# Shaping a minibinder against a Roseovarius nanhaiticus Tat pathway signal sequence domain protein

A methionine on an exposed strand gave this site its character: its backbone offered hydrogen bonds to a binder strand, while its side chain offered a nonpolar surface. It belonged to the target, a Tat pathway signal sequence domain protein from Roseovarius nanhaiticus, here paired with a minibinder of 63 residues. All structures were generated by a model and all binding effects predicted from them, with nothing measured.

Target sequence: MKSRYSFLFFAGALTLLSSLPAWAEEEVRAHLLIELNAAESQQDGCKLSFLALNGHPVGIAQAVFETVIFDAAGQVDRLTLLDFSDLPAARPRVRQFMIADMQCGDIGRILFNGVSTCQSPRLGDDACEAGLVLESKTDIEVTG

Starting binder sequence: MRTVKVYAKDGKFVRTVKIPEKFFESDDFVVKIKVKENKDGSYDVAPLARDKKTGINYILPNN

Structure prediction before any mutation:
């Protein structure tokens, strides 16, 4: 509903009731942010460091995502599960994974293909899926 | 490489996976193989090894 302009002069004084825009703040509900923060090649693979921030008002007791690792040619290398463990409300966590037998340059992108497990007493799977924000600070793209 | 037989929750044999021997040679790792049954009756298999000291999960090849 747009700003109220019905009666300009007196409606201006009465705008408290009708002409205040009802742009209710769209409360963009705080979400689960998963950011690939670093990718570091090591002898036995590519170590991925994810920053996870649970912006929901309640904790997530376990967050596990079905994930697809694509190689640099864009082909599926492996389908796996990334277990982010517990994610307390409003507390950032770092979760690290070693993609075995790949250097970081061999990884084209990482697809969060779906939620495998999301244990949240009030929120259910929506805590891990509908509010999920994926970012990357590395050359490896993360999508979902 | 060690060949490991993978079974579904109901005990049905699914396939084998090959896991580097280093993950079995000490108590430093817990090897876990996750199995998901898809709607079409096929199975996805995800072999993992967790480093007990660091908590890092090794995402192993599944071919």

In the starting model, the binder's fifth strand paired with that methionine, Met98, and with target Ala100. Its third and fourth strands lay over target Glu66, Leu79, Thr80 and Leu81. Each variant was built on the best design so far, called the template, and compared with it.

## The loop beside target Arg78

The substitution L60P was annotated as affinity-reducing in the prediction. Binder Leu60, in the loop after the fifth strand, had only grazed target Arg78 and Ala100, yet with proline the binder could not be placed reliably. Proline restricts the backbone and lacks an amide hydrogen, so it may have disturbed the adjoining strand pairing. The starting design remained the template.

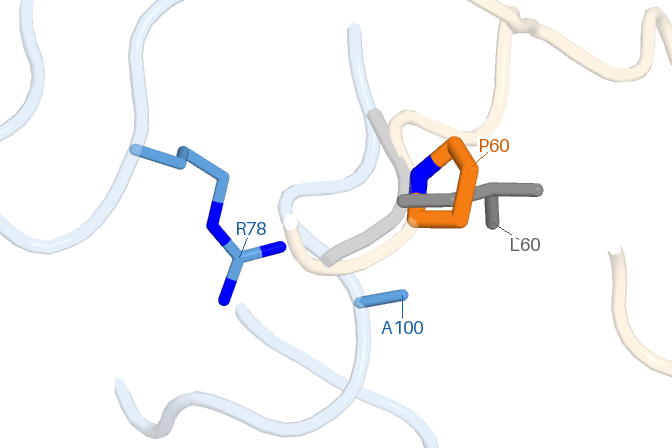
L60P beside target Arg78 and Ala100, with the old side chain gray, the new one orange and target residues blue. In every panel, a dashed line is a polar contact in that particular model; the discussion ignores those that don't recur across predictions.

Under P61V, predicted binding was essentially unaffected. Binder Pro61 had rested against target Arg78 and Asp101, which valine only brushed. Elsewhere, binder Lys36 gained contact with target Ser116, and binder Ala46 with target Leu81, perhaps offsetting the looser loop. The template kept its proline.

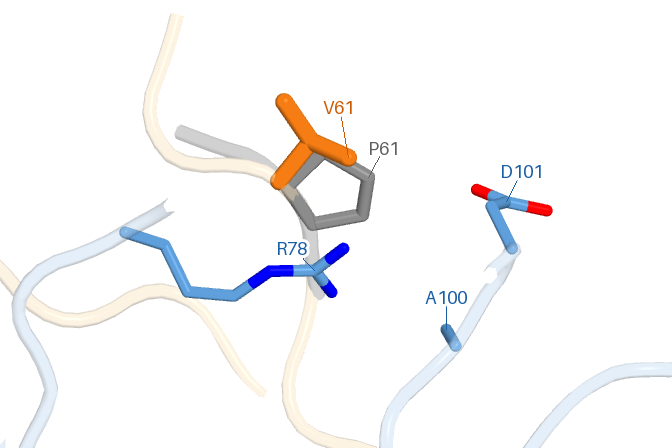
P61V with target Arg78, Ala100 and Asp101.

## The patch around target Glu66 and the loop by Ala100

Given D44W, predicted binding to the target rose. Binder Asp44, on the fourth strand, had touched target Leu79 while holding a negative charge close to target Glu66. Tryptophan lay against target Glu66, Val68, Leu79 and Asn113. Relief of charge repulsion and broader packing probably both helped, though this variant could not separate them. It became the template.

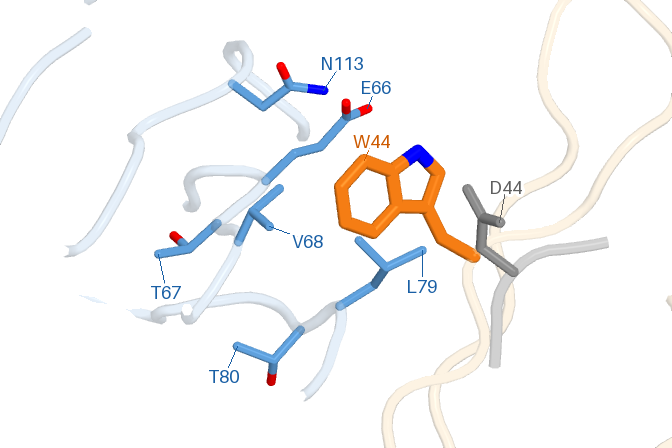
D44W among target Glu66, Val68, Leu79 and Asn113.

The L60Y variant was one to drop, as it was predicted to bind far worse. Tyrosine, like leucine, made only glancing contact with target Arg78 and Ala100, while the salt bridge between binder Lys22 and target Asp44 disappeared. The local contacts did not explain so large a loss.

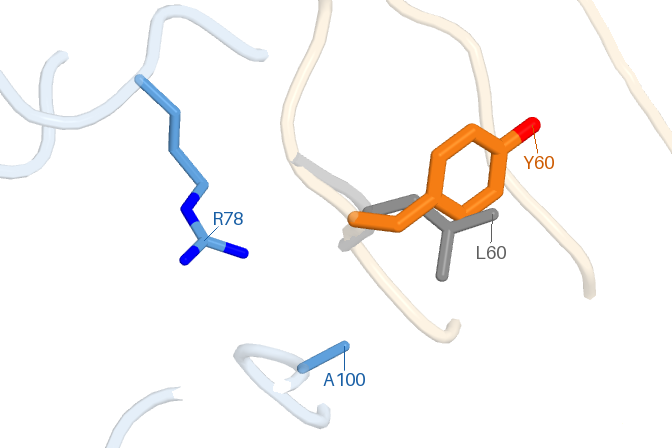
L60Y beside target Arg78 and Ala100.

## The strand paired with target Met98

For N57E/I59V, the computed binding verdict was favorable. Binder Glu57 kept the backbone hydrogen bonds that asparagine had made with target Gln96 and Met98, and still leaned on Phe97. Binder Val59 retained the hydrogen bonds to target Arg78, Met98 and Ala100 and the packing against Thr80 and Ile99, but gave up isoleucine's packing against Leu82, Phe97 and Met98.

Valine suits a strand, and glutamate reduced the binder's positive charge, but the contacts did not account for the gain and neither substitution could be credited alone. Both entered the template.

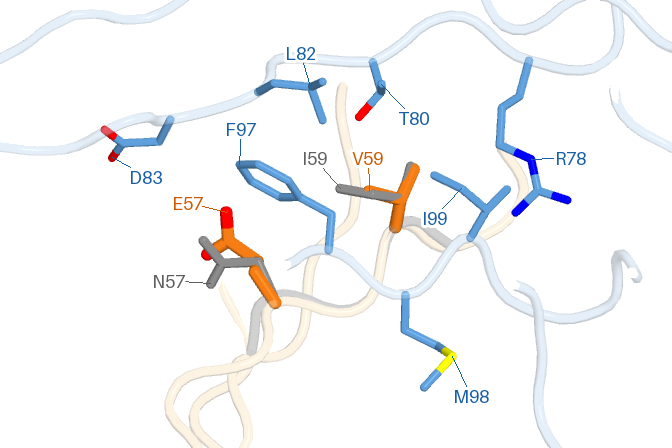
N57E/I59V with target Arg78, Thr80, Leu82, Phe97, Met98 and Ile99.

The predicted annotation for G55P was strongly affinity-reducing. Binder Gly55, on the fifth strand, had scarcely reached target Gln96, and the proline variant had no dependable bound arrangement. Glycine fits tight spaces and adopts backbone angles that other residues resist, and either property may have mattered here. Glycine stayed.

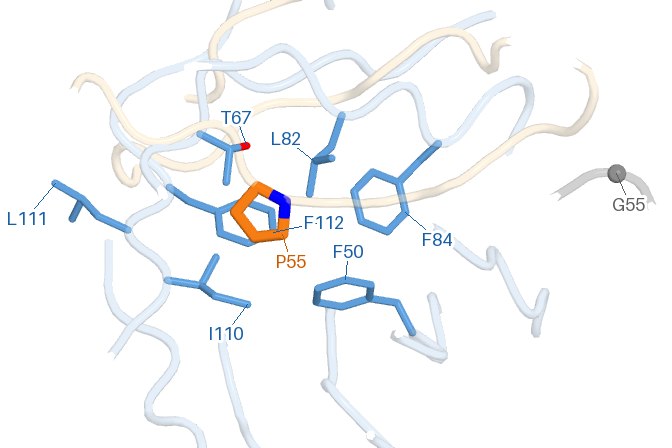
G55P laid onto the earlier design's pose, with target Phe50, Thr67, Leu82, Phe84, Ile110, Leu111 and Phe112.

## The sheet over target Leu79 to Asp83 and its flanks

Under K34Y, modelled binding was better. Binder Lys34, on the third strand, had lain against target Leu81 and formed a salt bridge with Asp83. Tyrosine covered both target Leu79 and Leu81 and hydrogen-bonded to Glu66. A ring tipped with a hydroxyl seemed well matched to exposed leucines bordered by an acid.

The neighbors adjusted too. Binder Lys32 took over the bridge to target Asp83, binder Lys36 reached target Leu79, and binder Pro61 settled against target Asp101. Binder Trp44 lost its packing with target Glu66 and Val68 and a hydrogen bond to the Thr80 backbone. This variant became the template.

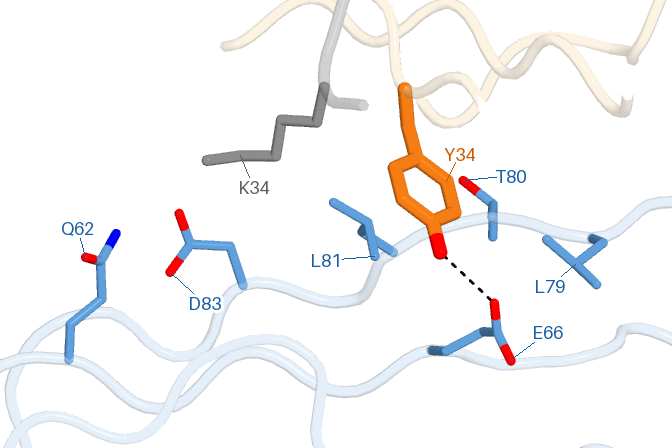
K34Y with target Glu66, Leu79, Leu81 and Asp83.

Given R50Q/L60I, predicted binding dropped sharply. Binder Arg50, on the fourth strand, had skimmed target Asp83 and Ser85, whereas glutamine held no lasting contact. Isoleucine at binder position 60 stayed as peripheral as leucine. Binder Tyr34 and Lys36 both left target Leu79, and binder Tyr58 lost its hydrogen bond to target Asp44.

A new hydrogen bond from binder Glu57 to the backbone of target Asp83, and packing of binder Val59 against target Arg78, did not compensate. The loss could not be assigned to either substitution, and neither was kept.

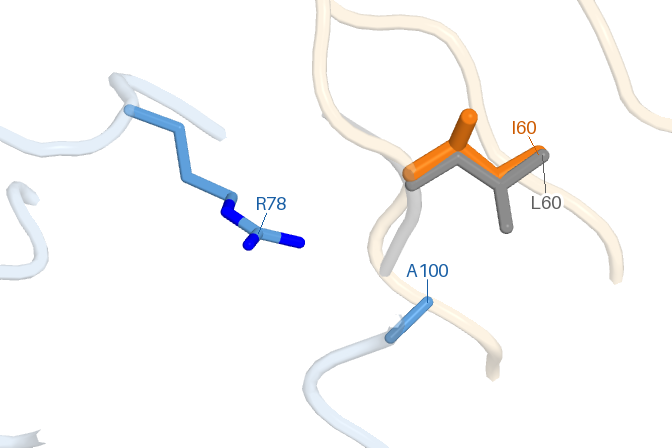
The L60I substitution beside target Arg78 and Ala100.

The A46V/N62Q variant was discarded, with far worse binding expected. Valine at binder position 46, on the fourth strand, touched target Thr80 as alanine had. In the loop, binder Asn62 had rested on target Arg78 and hydrogen-bonded to the Leu79 backbone, but the longer glutamine merely grazed Leu79.

Binder Trp44 gained contact with target Glu66, Thr80 and Leu81, while binder Tyr34 lost its hold on Glu66 and Leu79 and binder Lys36 stopped packing against Glu66. This pair alone could not show which substitution was responsible.

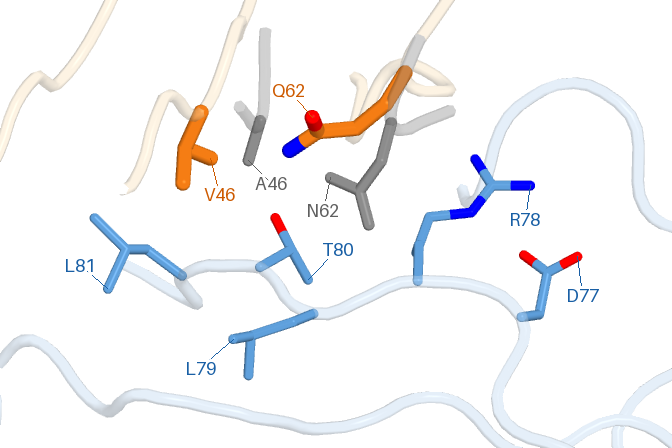
A46V/N62Q along target Asp77, Arg78, Leu79, Thr80 and Leu81.

For Y34F/Y58L, the predicted verdict was unfavorable. Binder Phe34 covered target Leu79, Thr80 and Leu81 but had no hydroxyl for Glu66. On the fifth strand, binder Leu58 kept contact with target Met98 and added Ala100, but lost tyrosine's packing and hydrogen bond with target Asp44. The salt bridge from binder Lys22 to that aspartate also went. Nonpolar contact apparently could not replace the polar links, though the cost of each substitution was unresolved. Both tyrosines stayed.

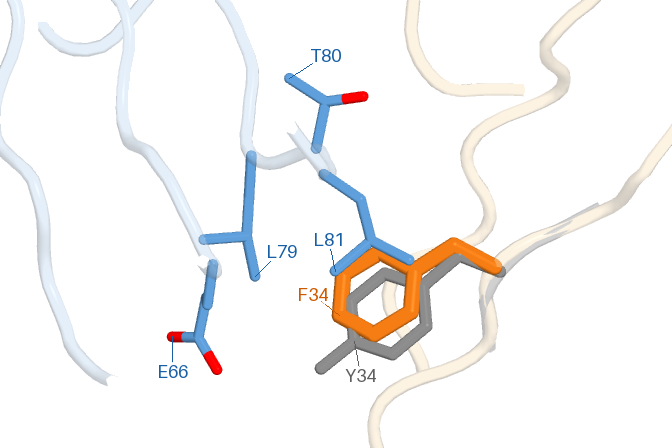
The Y34F substitution with target Glu66, Leu79, Thr80 and Leu81.

## The edge at target Gln96 and Phe97

I56K was annotated as strongly affinity-reducing in the model. Binder Ile56 had nestled against target Gln96 and Phe97. Lysine instead lay along target Met98, hydrogen-bonded to Gln42 and formed a salt bridge with target Asp44. Meanwhile, binder Lys32 lost its bridge to target Asp83, and binder Tyr34 lost its contacts with target Glu66 and Leu79. The new polar contacts seemed to come at the expense of the wider fit, and isoleucine was retained.

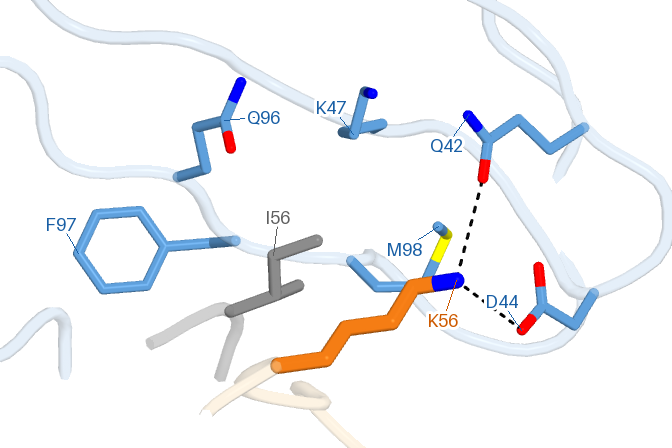
I56K among target Gln42, Asp44, Gln96, Phe97 and Met98.

Under G55A, predicted binding was far worse. Binder Gly55 had offered only a faint contact with target Gln96, yet adding a methyl group left the complex without a trustworthy placement. Together with the proline result, this suggested a need for glycine's small size or backbone freedom. The template was unchanged.

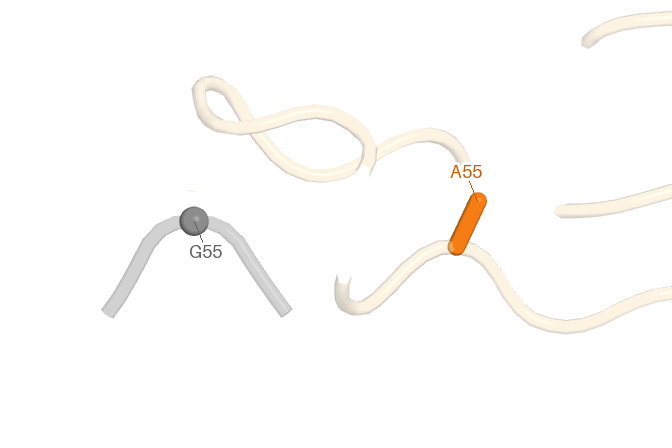
G55A laid onto the earlier design's pose, with no target residue close enough to be drawn.

## The surface around target Leu79 and Thr80

Given Y34R, computed binding fell steeply. Arginine kept contact with target Leu81 and bridged to Asp83, but lacked tyrosine's links to Glu66 and Leu79. Binder Lys32 lost its own bridge to Asp83, so the new charge pair only replaced an existing one. Binder Lys36 moved from target Leu79 to Ser116, and binder Pro61 left target Asp101. Renewed packing of binder Trp44 against target Glu66 and Val68 did not make up the difference, and tyrosine stayed.

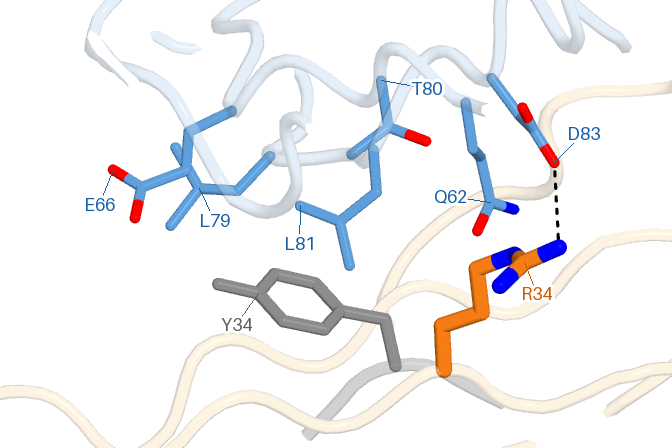
Y34R with target Glu66, Leu79, Leu81 and Asp83.

The Y34P variant was set aside, being predicted to bind worse. Proline touched only target Leu81, giving up Leu79 and the hydrogen bond to Glu66. Binder Lys36 also left Leu79, while binder Trp44 regained Glu66. This again pointed to the value of tyrosine's reach, although the contacts did not explain why proline, usually poor in a strand, cost less than arginine.

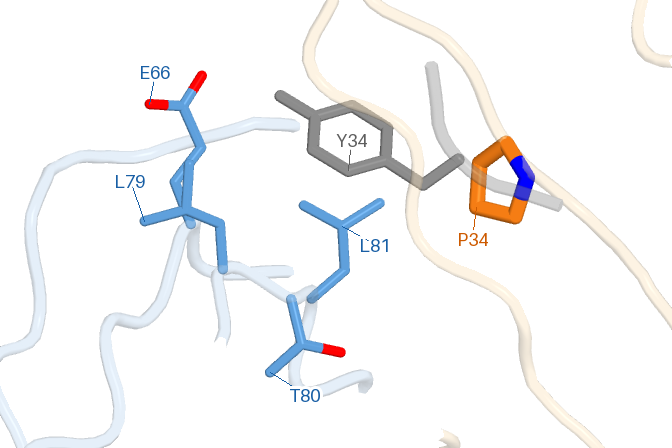
Y34P with target Glu66, Leu79, Thr80 and Leu81.

For A46V alone, the predicted verdict was strongly unfavorable. Valine kept alanine's contact with target Thr80 and added Leu81. Binder Trp44 gained packing with target Glu66 and Thr80 and a hydrogen bond to the Leu79 backbone. However, binder Tyr34 again lost Glu66 and Leu79, and binder Lys36 its packing against Glu66.

The branched side chain probably shifted how the sheet sat on the target. It was enough to cause a large predicted loss without N62Q, whose own effect remained unknown. Alanine was kept.

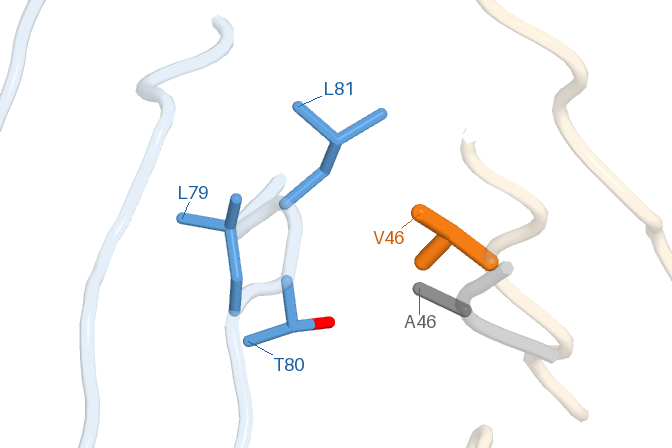
A46V against target Leu79, Thr80 and Leu81.

## The rim near target Gln42 and Lys47

The computed annotation for I56R was strongly affinity-reducing. Arginine abandoned isoleucine's contacts with target Gln96 and Phe97, lay against Met98 and hydrogen-bonded to Gln42, bringing its positive charge near target Lys47. Binder Trp44 gained target Glu66, Thr67 and Val68, but binder Lys32 lost its bridge to Asp83, and binder Tyr34 and Lys36 lost packing with Leu79 and Glu66, respectively. Since lysine had also fared badly despite forming a salt bridge, the likelier shared cause was the loss of isoleucine's compact packing. The variant was not adopted.

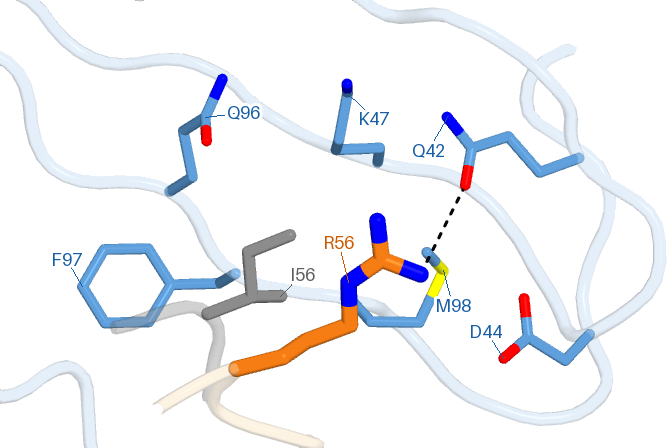
I56R among target Gln42, Lys47, Gln96, Phe97 and Met98.

## The whole interface

The best design carried K34Y/D44W/N57E/I59V. It was predicted to bind far better than the starting design, and its interface was modelled with confidence.

Final binder sequence: MRTVKVYAKDGKFVRTVKIPEKFFESDDFVVKIYVKENKDGSYWVAPLARDKKTGIEYVLPNN

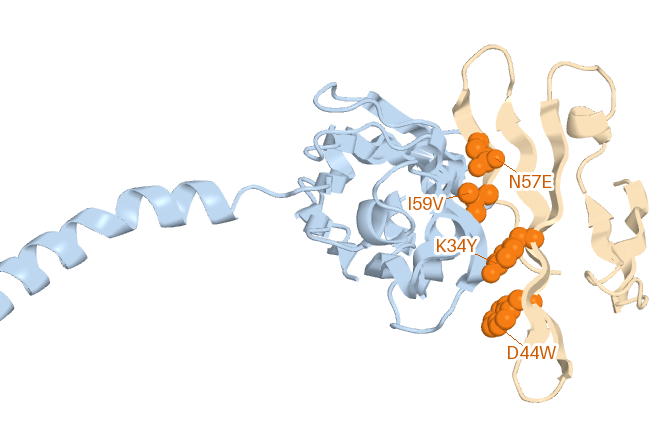
The final complex, with the target pale blue, the binder pale orange and the side chains of K34Y/D44W/N57E/I59V as orange spheres.

The predictions favored a binder strand whose positions 57 and 59 paired with the backbone of target Gln96, Met98 and Ala100, with glutamate and valine preferred as a pair. They also favored glycine at binder position 55 and a nonpolar isoleucine at 56, against target Phe97. Binder Tyr58 linked target Met98 and Asp44, although its contribution was never isolated.

Over target Glu66, Leu79, Thr80 and Leu81, they favored a hydroxyl-bearing ring at binder position 34, tryptophan rather than an acid at 44, and a small alanine at 46. Binder Lys22, Lys32 and Lys36 met target Asp44, Asp83 and Glu66, respectively.

The predictions argued against replacing binder Gly55 or Leu60 despite their sparse contacts, against added bulk at 46, and against long positive side chains at 34 or 56. New contacts did not pay off in any variant that also pulled binder Tyr34 away from target Leu79.